Biochemist: What surface does this minibinder cover on its target, an HMG box domain-containing protein from Diversispora?

The target's sequence is MSNFETLLANMNMNNIRLSPEIDEVLNFFNSKRPMRDHNRCHAFMIFRYSVAKECKRIGESNAILIGRATNHLWNTSTSQEKAEYSNLSQRIKSHYN

The starting binder's is NEFLRDTTAHLRELAQLLEAGIDDPDRLEDGAQQLKDVIDETDALLRDPAWRASVSPETIELARRLRDEGRRTVEEFRRRAAQ

In silico complex, binder last:
């Protein structure tokens, strides 16, 4: 079983399907160096944050495996699940306006 | 080598996204960042004398090819993001 397959098997998907609290995401984004087109990347980047957080919880910090997991899990998410992240992105954008 | 096996699979998955016609700007920019992480980690191994001494010349050459493929793939993701 590959490291990637093991990672996916150990993840608790409820921690990803439930989008994070807005204050948590604001703290994370405020701690990062500015991204070039911030307004167009927020939904997927918030999703990546949730995936990375769950990976870290179970002891996986490898950026390559986290990136693979992010792609896989986003591709298999429902439209409703993706909409939760888009809505959160819009709330964050409104905060900075 | 487990890192190179995972990296090969990762590059293949990203290439498949391009072949499937991905055009979401958020996905394209993150894909470019994922590839940058791969390139940076592969470069770090190629510069590590202990790692180079621990692997075959064929493994070193595979790492170079994966890095080069990653660089070309970054350019394609960014080109599509600019559309």
């Amino acid at each position: 079983m590959s490291n990637f397959e093991t990672l996916l098997a150990n993840m608790n998907m409820n921690n990803i399907r439930l989008s994070p609290e807005i204050d948590e995401v604001l703290n994370f984004f405020n701690s990062k160096r500015p991204m070039r087109d911030h307004n167009r990347c927020h939904a997927f980047m918030i999703f990546r944050y949730s995936v990375a957080k769950e990976c870290k919880r179970i002891g996986e910090s490898n950026a390559i495996l986290i990136g693979r997991a992010t792609n896989h899990l986003w591709n298999t998410s429902t439209s409703q699940e993706k909409a939760e992240y888009s809505n959160l992105s819009q709330r964050i954008k409104s905060h900075y306006n | 080598n487990e890192f190179l096996r995972d990296t090969t699979a990762h590059l293949r998955e990203l290439a498949q996204l391009l072949e499937a016609g991905i055009d979401d700007p958020d996905r394209l920019e993150d894909g470019a960042q994922q590839l940058k992480d791969v390139i940076d980690e592969t470069d770090a191994l190629l510069r590590d004398p202990a790692w180079r001494a621990s692997v075959s010349p064929e493994t070193i050459e595979l790492a170079r090819r994966l890095r080069d493929e990653g660089r070309r793939t970054v350019e394609e993701f960014r080109r599509r993001a600019a559309q």

Structural biologist: A mostly helical face, where exposed hydrophobic side chains lie among arginines. Binder helix 1 runs past target Ile64, Leu65 and Arg68, and helix 2 past target Phe44, Arg48 and Asn71. These structures, and every effect on binding, are computed rather than measured. Each variant is compared with its parent, the best design so far.

Biochemist: Binder Arg27, in helix 2, rests against target Phe44 and Trp74 and hydrogen-bonds to Asn75. Will the target be bound less tightly after Arg27Lys?

Structural biologist: Yes, less tightly, as modelled. The variant cannot be placed reliably. Charge alone seems insufficient, perhaps because arginine's flat end suits both aromatic packing and hydrogen bonding.

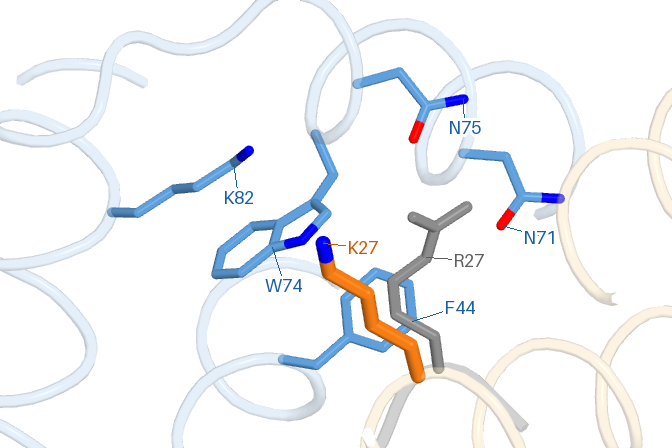
Arg27Lys overlaid on the parent's pose, with the old side chain gray, the new orange, and target residues including Phe44, Trp74 and Asn75 blue. The close-ups each come from a single predicted structure, whose polar contacts are dashed; a bond that most other predictions lack is treated as absent in the text.

Biochemist: Binder Gln33, in helix 2, has no stable contact. Is Gln33Glu tighter, looser or the same?

Structural biologist: Far tighter in prediction, so it becomes the parent. Glu33 forms a salt bridge with target Arg48, and binder Glu29 gains one with target Arg40. The added negative charge probably complements this basic patch.

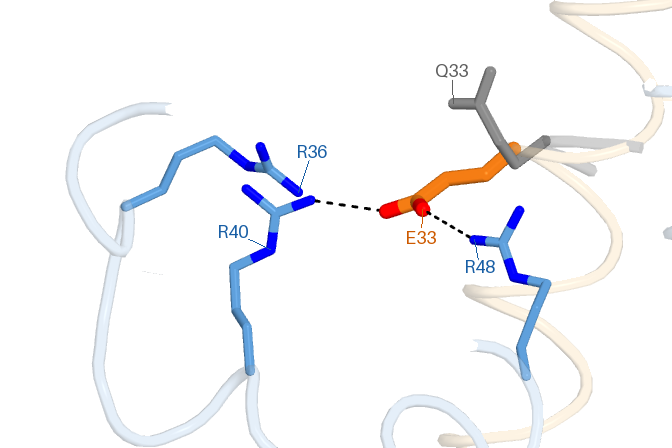
Gln33Glu with target Arg36, Arg40 and Arg48.

Biochemist: Binder Phe3, in helix 1, grazes target Ile64, while Glu33 pairs with target Arg48. Would binding suffer with Phe3Tyr plus Glu33Ile?

Structural biologist: Yes, predicted binding suffers. Tyr3 settles against Ile64, but the salt bridge disappears, as does helix 2 packing against target Ala63 and Gly67. Lost charge is a plausible cause, though neither substitution is tested alone.

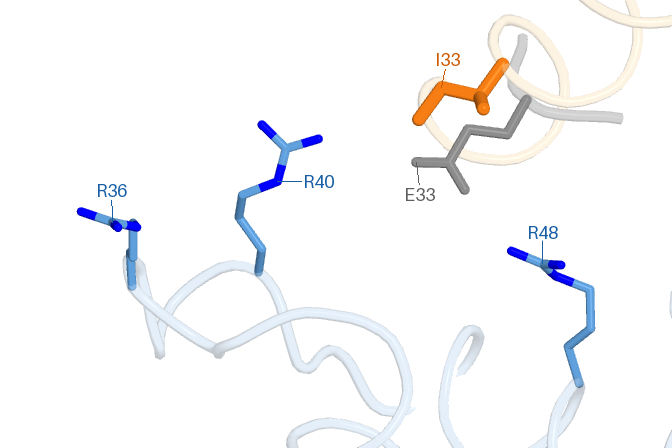
Glu33Ile with target Arg36, Arg40 and Arg48.

Biochemist: Binder Thr7, in helix 1, only brushes target Ile64. Does Thr7Ile weaken binding?

Structural biologist: No, modelled binding tightens, and the substitution is kept. Ile7 packs against Ile64, as binder Phe3 and Glu41 now do, although binder Val38 lets go. A larger aliphatic side chain likely covers that hydrophobic spot better.

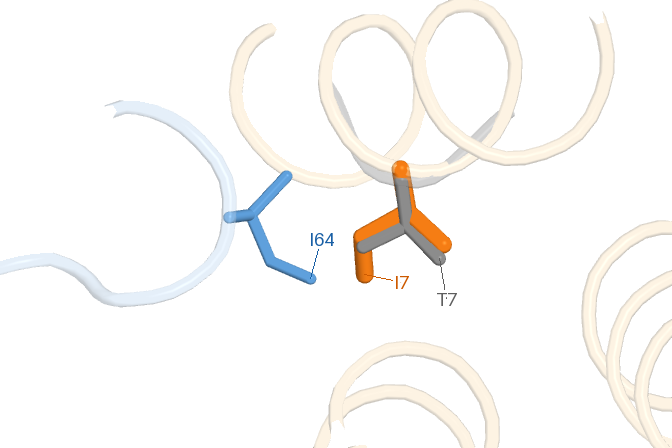
Thr7Ile with target Ile64.

Biochemist: Binder Asp6, in helix 1, touches target Leu65 and forms a salt bridge with Arg68. Your verdict on Asp6Gln?

Structural biologist: About the same predicted binding, so the parent stays. Gln6 still touches Leu65 and hydrogen-bonds to Arg68, suggesting that a neutral polar group can stand in for the charge.

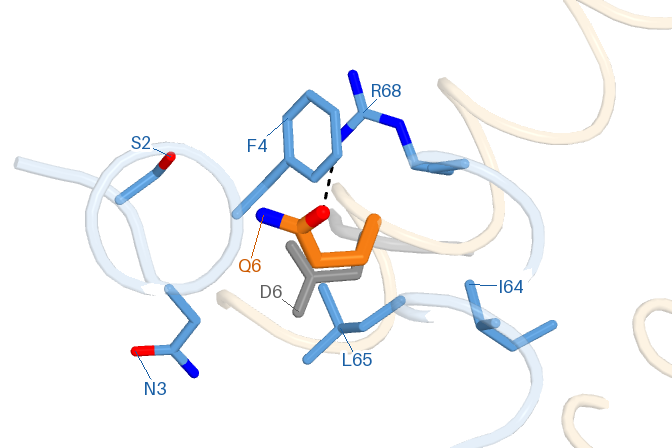
Asp6Gln with target Asn3, Ile64, Leu65 and Arg68.

Biochemist: If Asp6Leu replaced that same aspartate, would binding suffer?

Structural biologist: Yes, severely in the prediction, with no dependable pose. Unlike aspartate or glutamine, leucine offers target Arg68 no polar partner, which may explain the difference.

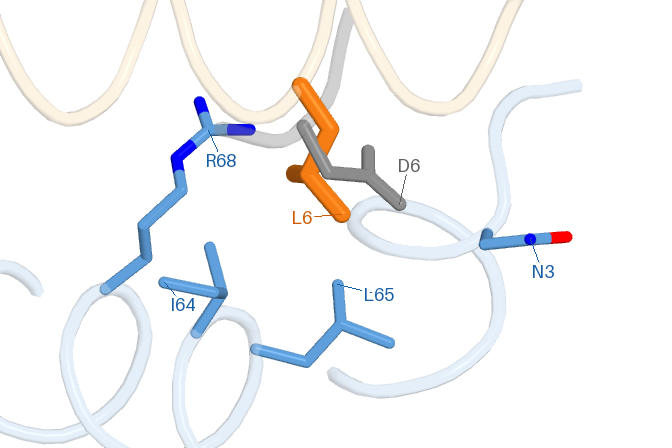
Asp6Leu with target Asn3, Ile64, Leu65 and Arg68.

Biochemist: Binder Glu19, in helix 1, has no lasting contact, while Asp26, in helix 2, packs and hydrogen-bonds with target His42. Is binding weaker after Glu19Ala plus Asp26Gly?

Structural biologist: No, it is predicted to be stronger, and both carry forward. Gly26 just skims target His42, Phe44 and Met45, while binder Asp30 gains packing against Met45. Removing a side chain may let helix 2 settle closer, but neither substitution can take sole credit.

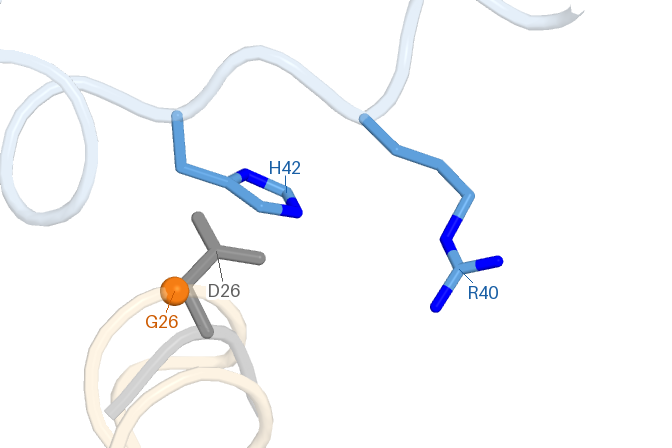
Asp26Gly with target Arg40 and His42.

Biochemist: Binder Asp37, in helix 2, lies against target Ala63. Tighter, looser or the same with Asp37Val?

Structural biologist: Much looser, by prediction, and its placement is uncertain. The Ala63 contact does not explain this; losing charge near target Arg48 or valine's poor fit to helices might.

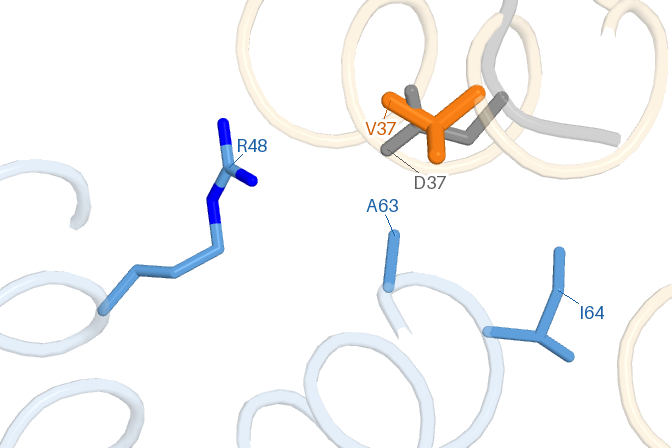
Asp37Val overlaid on the parent's pose, with target Arg48, Ala63 and Ile64.

Biochemist: Binder Gln34, in helix 2, hydrogen-bonds to target Asn71. Would Gln34Glu hurt binding?

Structural biologist: Yes, computed binding falls sharply, leaving no trustworthy pose. Glutamate has nearly the same shape but cannot donate a hydrogen bond, so the amide probably matters.

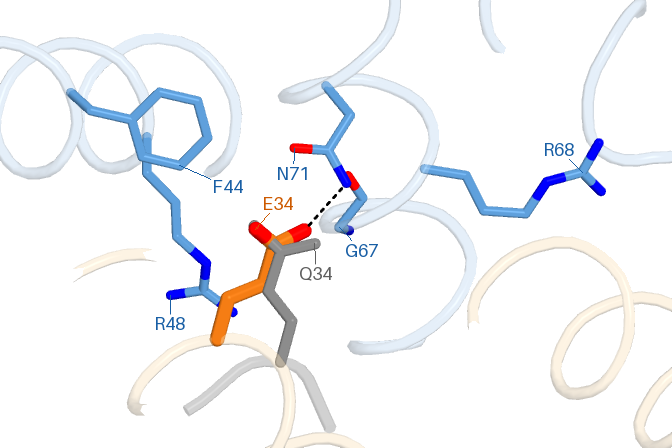
Gln34Glu with target Phe44, Gly67 and Asn71.

Biochemist: Binder Asp43, in helix 2, makes no consistent contact. Will Asp43Ser loosen binding?

Structural biologist: No, it is modelled as about equally tight, and is not kept. Serine makes no stable contact either, presumably because this position lies outside the interface.

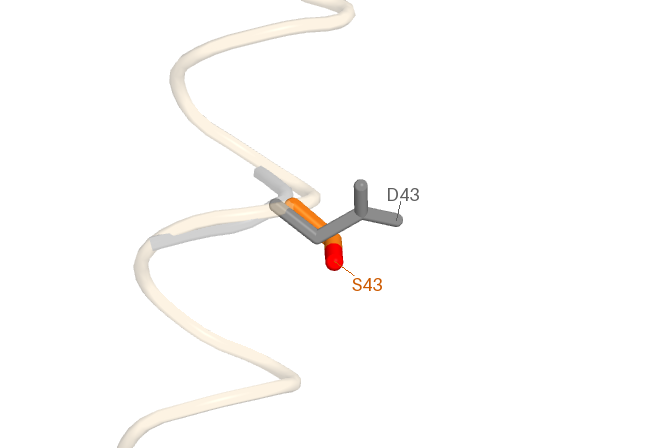
Asp43Ser, with no target residue near enough to draw.

Biochemist: Binder Ala9, in helix 1, touches target Arg68, and Gln34 bonds to target Asn71. What is the verdict on Ala9Glu with Gln34Asp?

Structural biologist: Far looser in prediction, with no reliable arrangement. Either substitution could be responsible, though the result fits the earlier trouble with an acid at binder position 34.

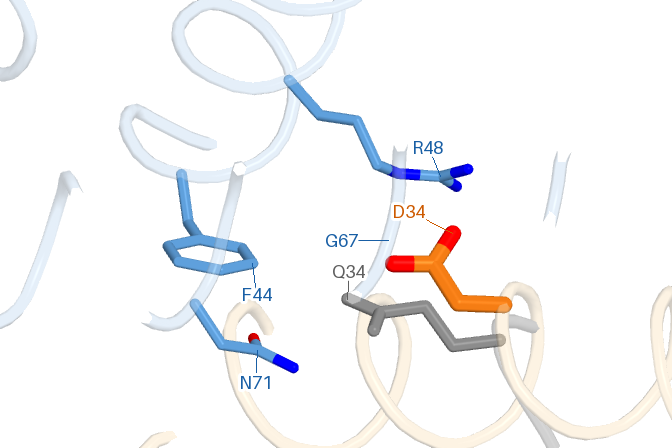
Gln34Asp overlaid on the parent's pose, with target Phe44, Gly67 and Asn71.

Biochemist: Binder Phe3 now sits against target Asn62 and Ile64. Would binding suffer with Phe3Trp?

Structural biologist: Yes, a large loss is predicted. Trp3 finds no stable contact, and binder Ile7 also comes off Ile64. The bigger ring may not fit, disturbing its neighbour too.

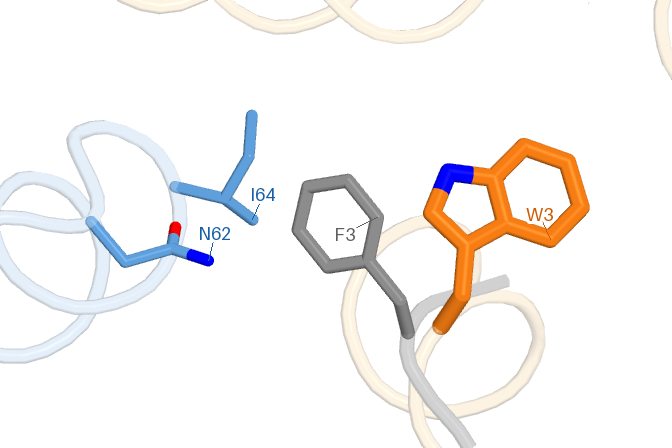
Phe3Trp with target Asn62 and Ile64.

Biochemist: Binder His10, in helix 1, lies across target Ile64, Gly67 and Arg68. Is the target held less tightly after His10Phe?

Structural biologist: No, about equally in the model, so histidine stays. Phe10 retains Ile64 and Arg68. Among other shifts, binder Asp6 trades target Leu65 and Arg68 for Asn62 and Ile64. Either ring seems to serve, with gains offsetting losses.

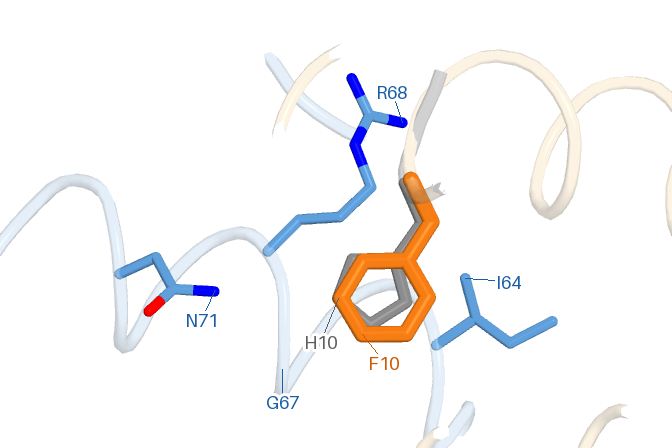
His10Phe with target Ile64, Gly67 and Arg68.

Biochemist: Binder Gly26 lightly touches target His42, Phe44 and Met45. Is Gly26His tighter, looser or unchanged?

Structural biologist: Looser, as computed. His26 packs and hydrogen-bonds with His42, but binder Arg27 loses its bond to target Asn75, and binder Asp30 leaves Met45. Like the original aspartate, histidine may engage His42 at its neighbours' expense.

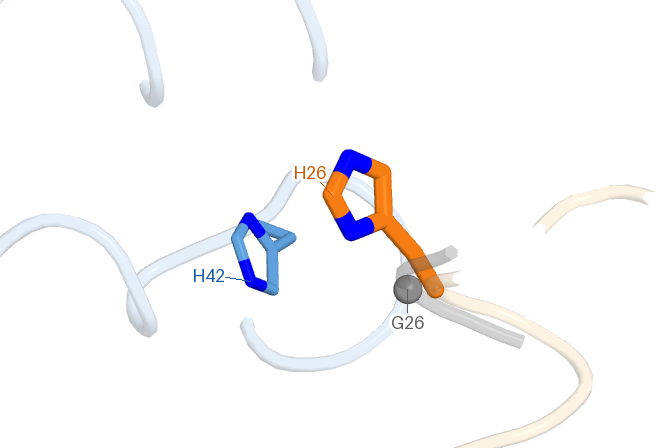
Gly26His with target His42.

Biochemist: Binder Ile7 packs against target Ile64. Would Ile7Leu cost any binding?

Structural biologist: No, predicted binding holds roughly steady, and the parent stays. Leu7 only grazes Ile64, but binder Asp6 gains contact there, and binder Arg27 replaces Gln34 in bonding to target Asn71. Such rearrangements may compensate.

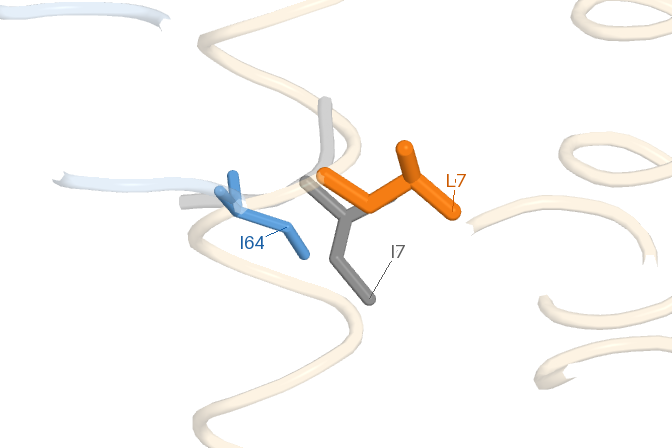
Ile7Leu with target Ile64.

Biochemist: Binder Arg27 still meets target Phe44, Trp74 and Asn75. Will Arg27Leu bind less tightly?

Structural biologist: Yes, far less tightly in prediction, without a credible pose. Leucine lacks both charge and hydrogen bonding; since lysine also falls short, the site seems to favor arginine's guanidinium group specifically.

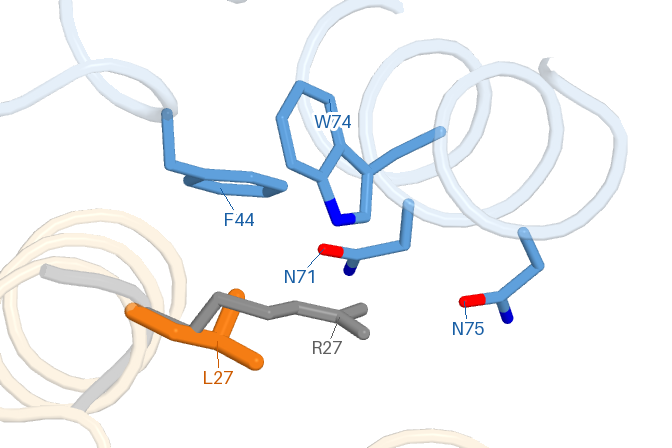
Arg27Leu overlaid on the parent's pose, with target Phe44, Trp74 and Asn75.

Biochemist: Binder Asp30, in helix 2, contacts target Phe44, Met45 and Arg48, forming a salt bridge with the arginine. Your verdict on Asp30Val?

Structural biologist: Tighter, as modelled, making it the parent. Val30 gives up the bridge but keeps the packing, and binder Gln34 gains a hydrogen bond to target Gly67's backbone. Valine likely suits the hydrophobic patch, while binder Glu33 still pairs with Arg48.

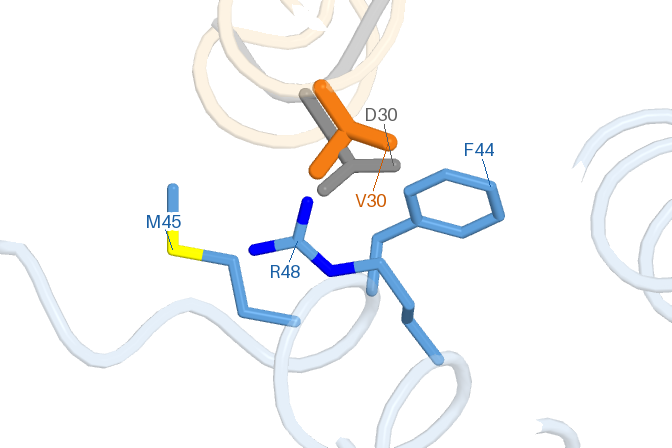
Asp30Val with target Phe44, Met45 and Arg48.

Biochemist: Binder Glu2, in helix 1, rests on target Asn3, hydrogen-bonding to its side chain and backbone. Would Glu2His harm binding?

Structural biologist: No, it is expected to stay about level, and glutamate remains. His2 has no persistent contact, so those bonds near the target's terminus probably contribute little.

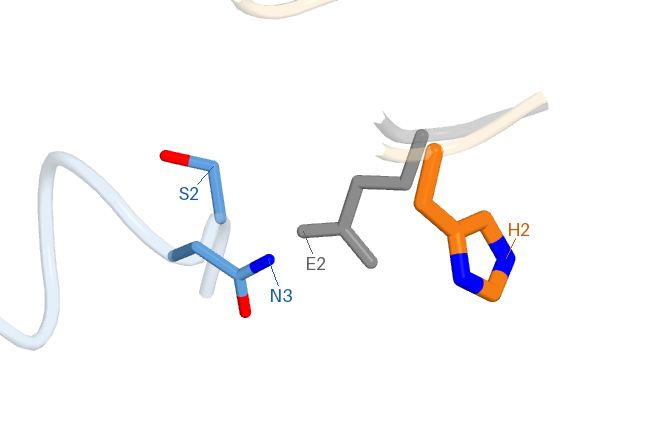
Glu2His with target Ser2 and Asn3.

Biochemist: Binder Ile7 still leans on target Ile64. Is binding weaker after Ile7Phe?

Structural biologist: Yes, weaker in prediction. Phe7 scarcely reaches Ile64, and helix 1 contacts reshuffle, with binder Ala9 leaving target Arg68 and binder Asp6 shifting toward target Asn62. The ring may be too bulky where isoleucine and leucine fit.

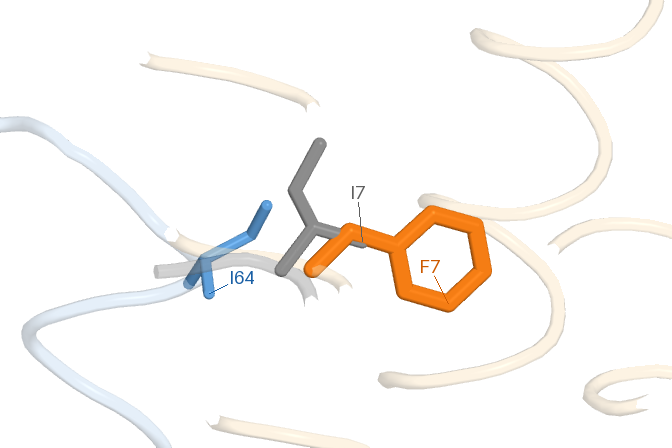
Ile7Phe with target Ile64.

Biochemist: Which design comes out best overall?

Structural biologist: The one carrying Thr7Ile, Glu19Ala, Asp26Gly, Asp30Val and Gln33Glu. It is predicted to bind far better than the start, with a confidently modelled interface.

Its sequence is NEFLRDITAHLRELAQLLAAGIDDPGRLEVGAEQLKDVIDETDALLRDPAWRASVSPETIELARRLRDEGRRTVEEFRRRAAQ

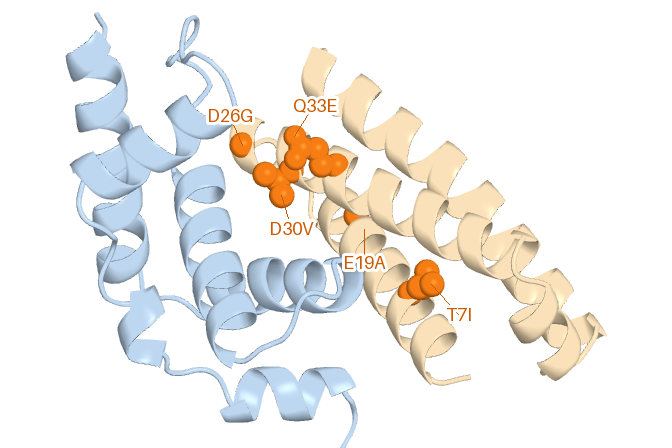
The final complex, with the target pale blue, the binder pale orange and side chains that differ from the start as orange spheres.

Biochemist: What does this target want from a binder?

Structural biologist: On binder helix 1, the predictions favor hydrophobic cover for target Ile64: phenylalanine at position 3, isoleucine or leucine at 7, and histidine or phenylalanine at 10. Position 6 prefers a polar partner for target Arg68.

On helix 2, they favor glycine at 26, arginine at 27 against target Phe44 and Trp74, and valine at 30 against target Phe44 and Met45. They also favor glutamate at 33 for target Arg48, glutamine at 34 for target Gly67 and Asn71, and aspartate at 37. Binder positions 2 and 43 appear more forgiving.

They disfavor extra bulk in the binder, namely tryptophan at 3, phenylalanine at 7 or histidine at 26, along with hydrophobic replacements at 6 or 37, an acid at 34, and lysine or leucine at 27.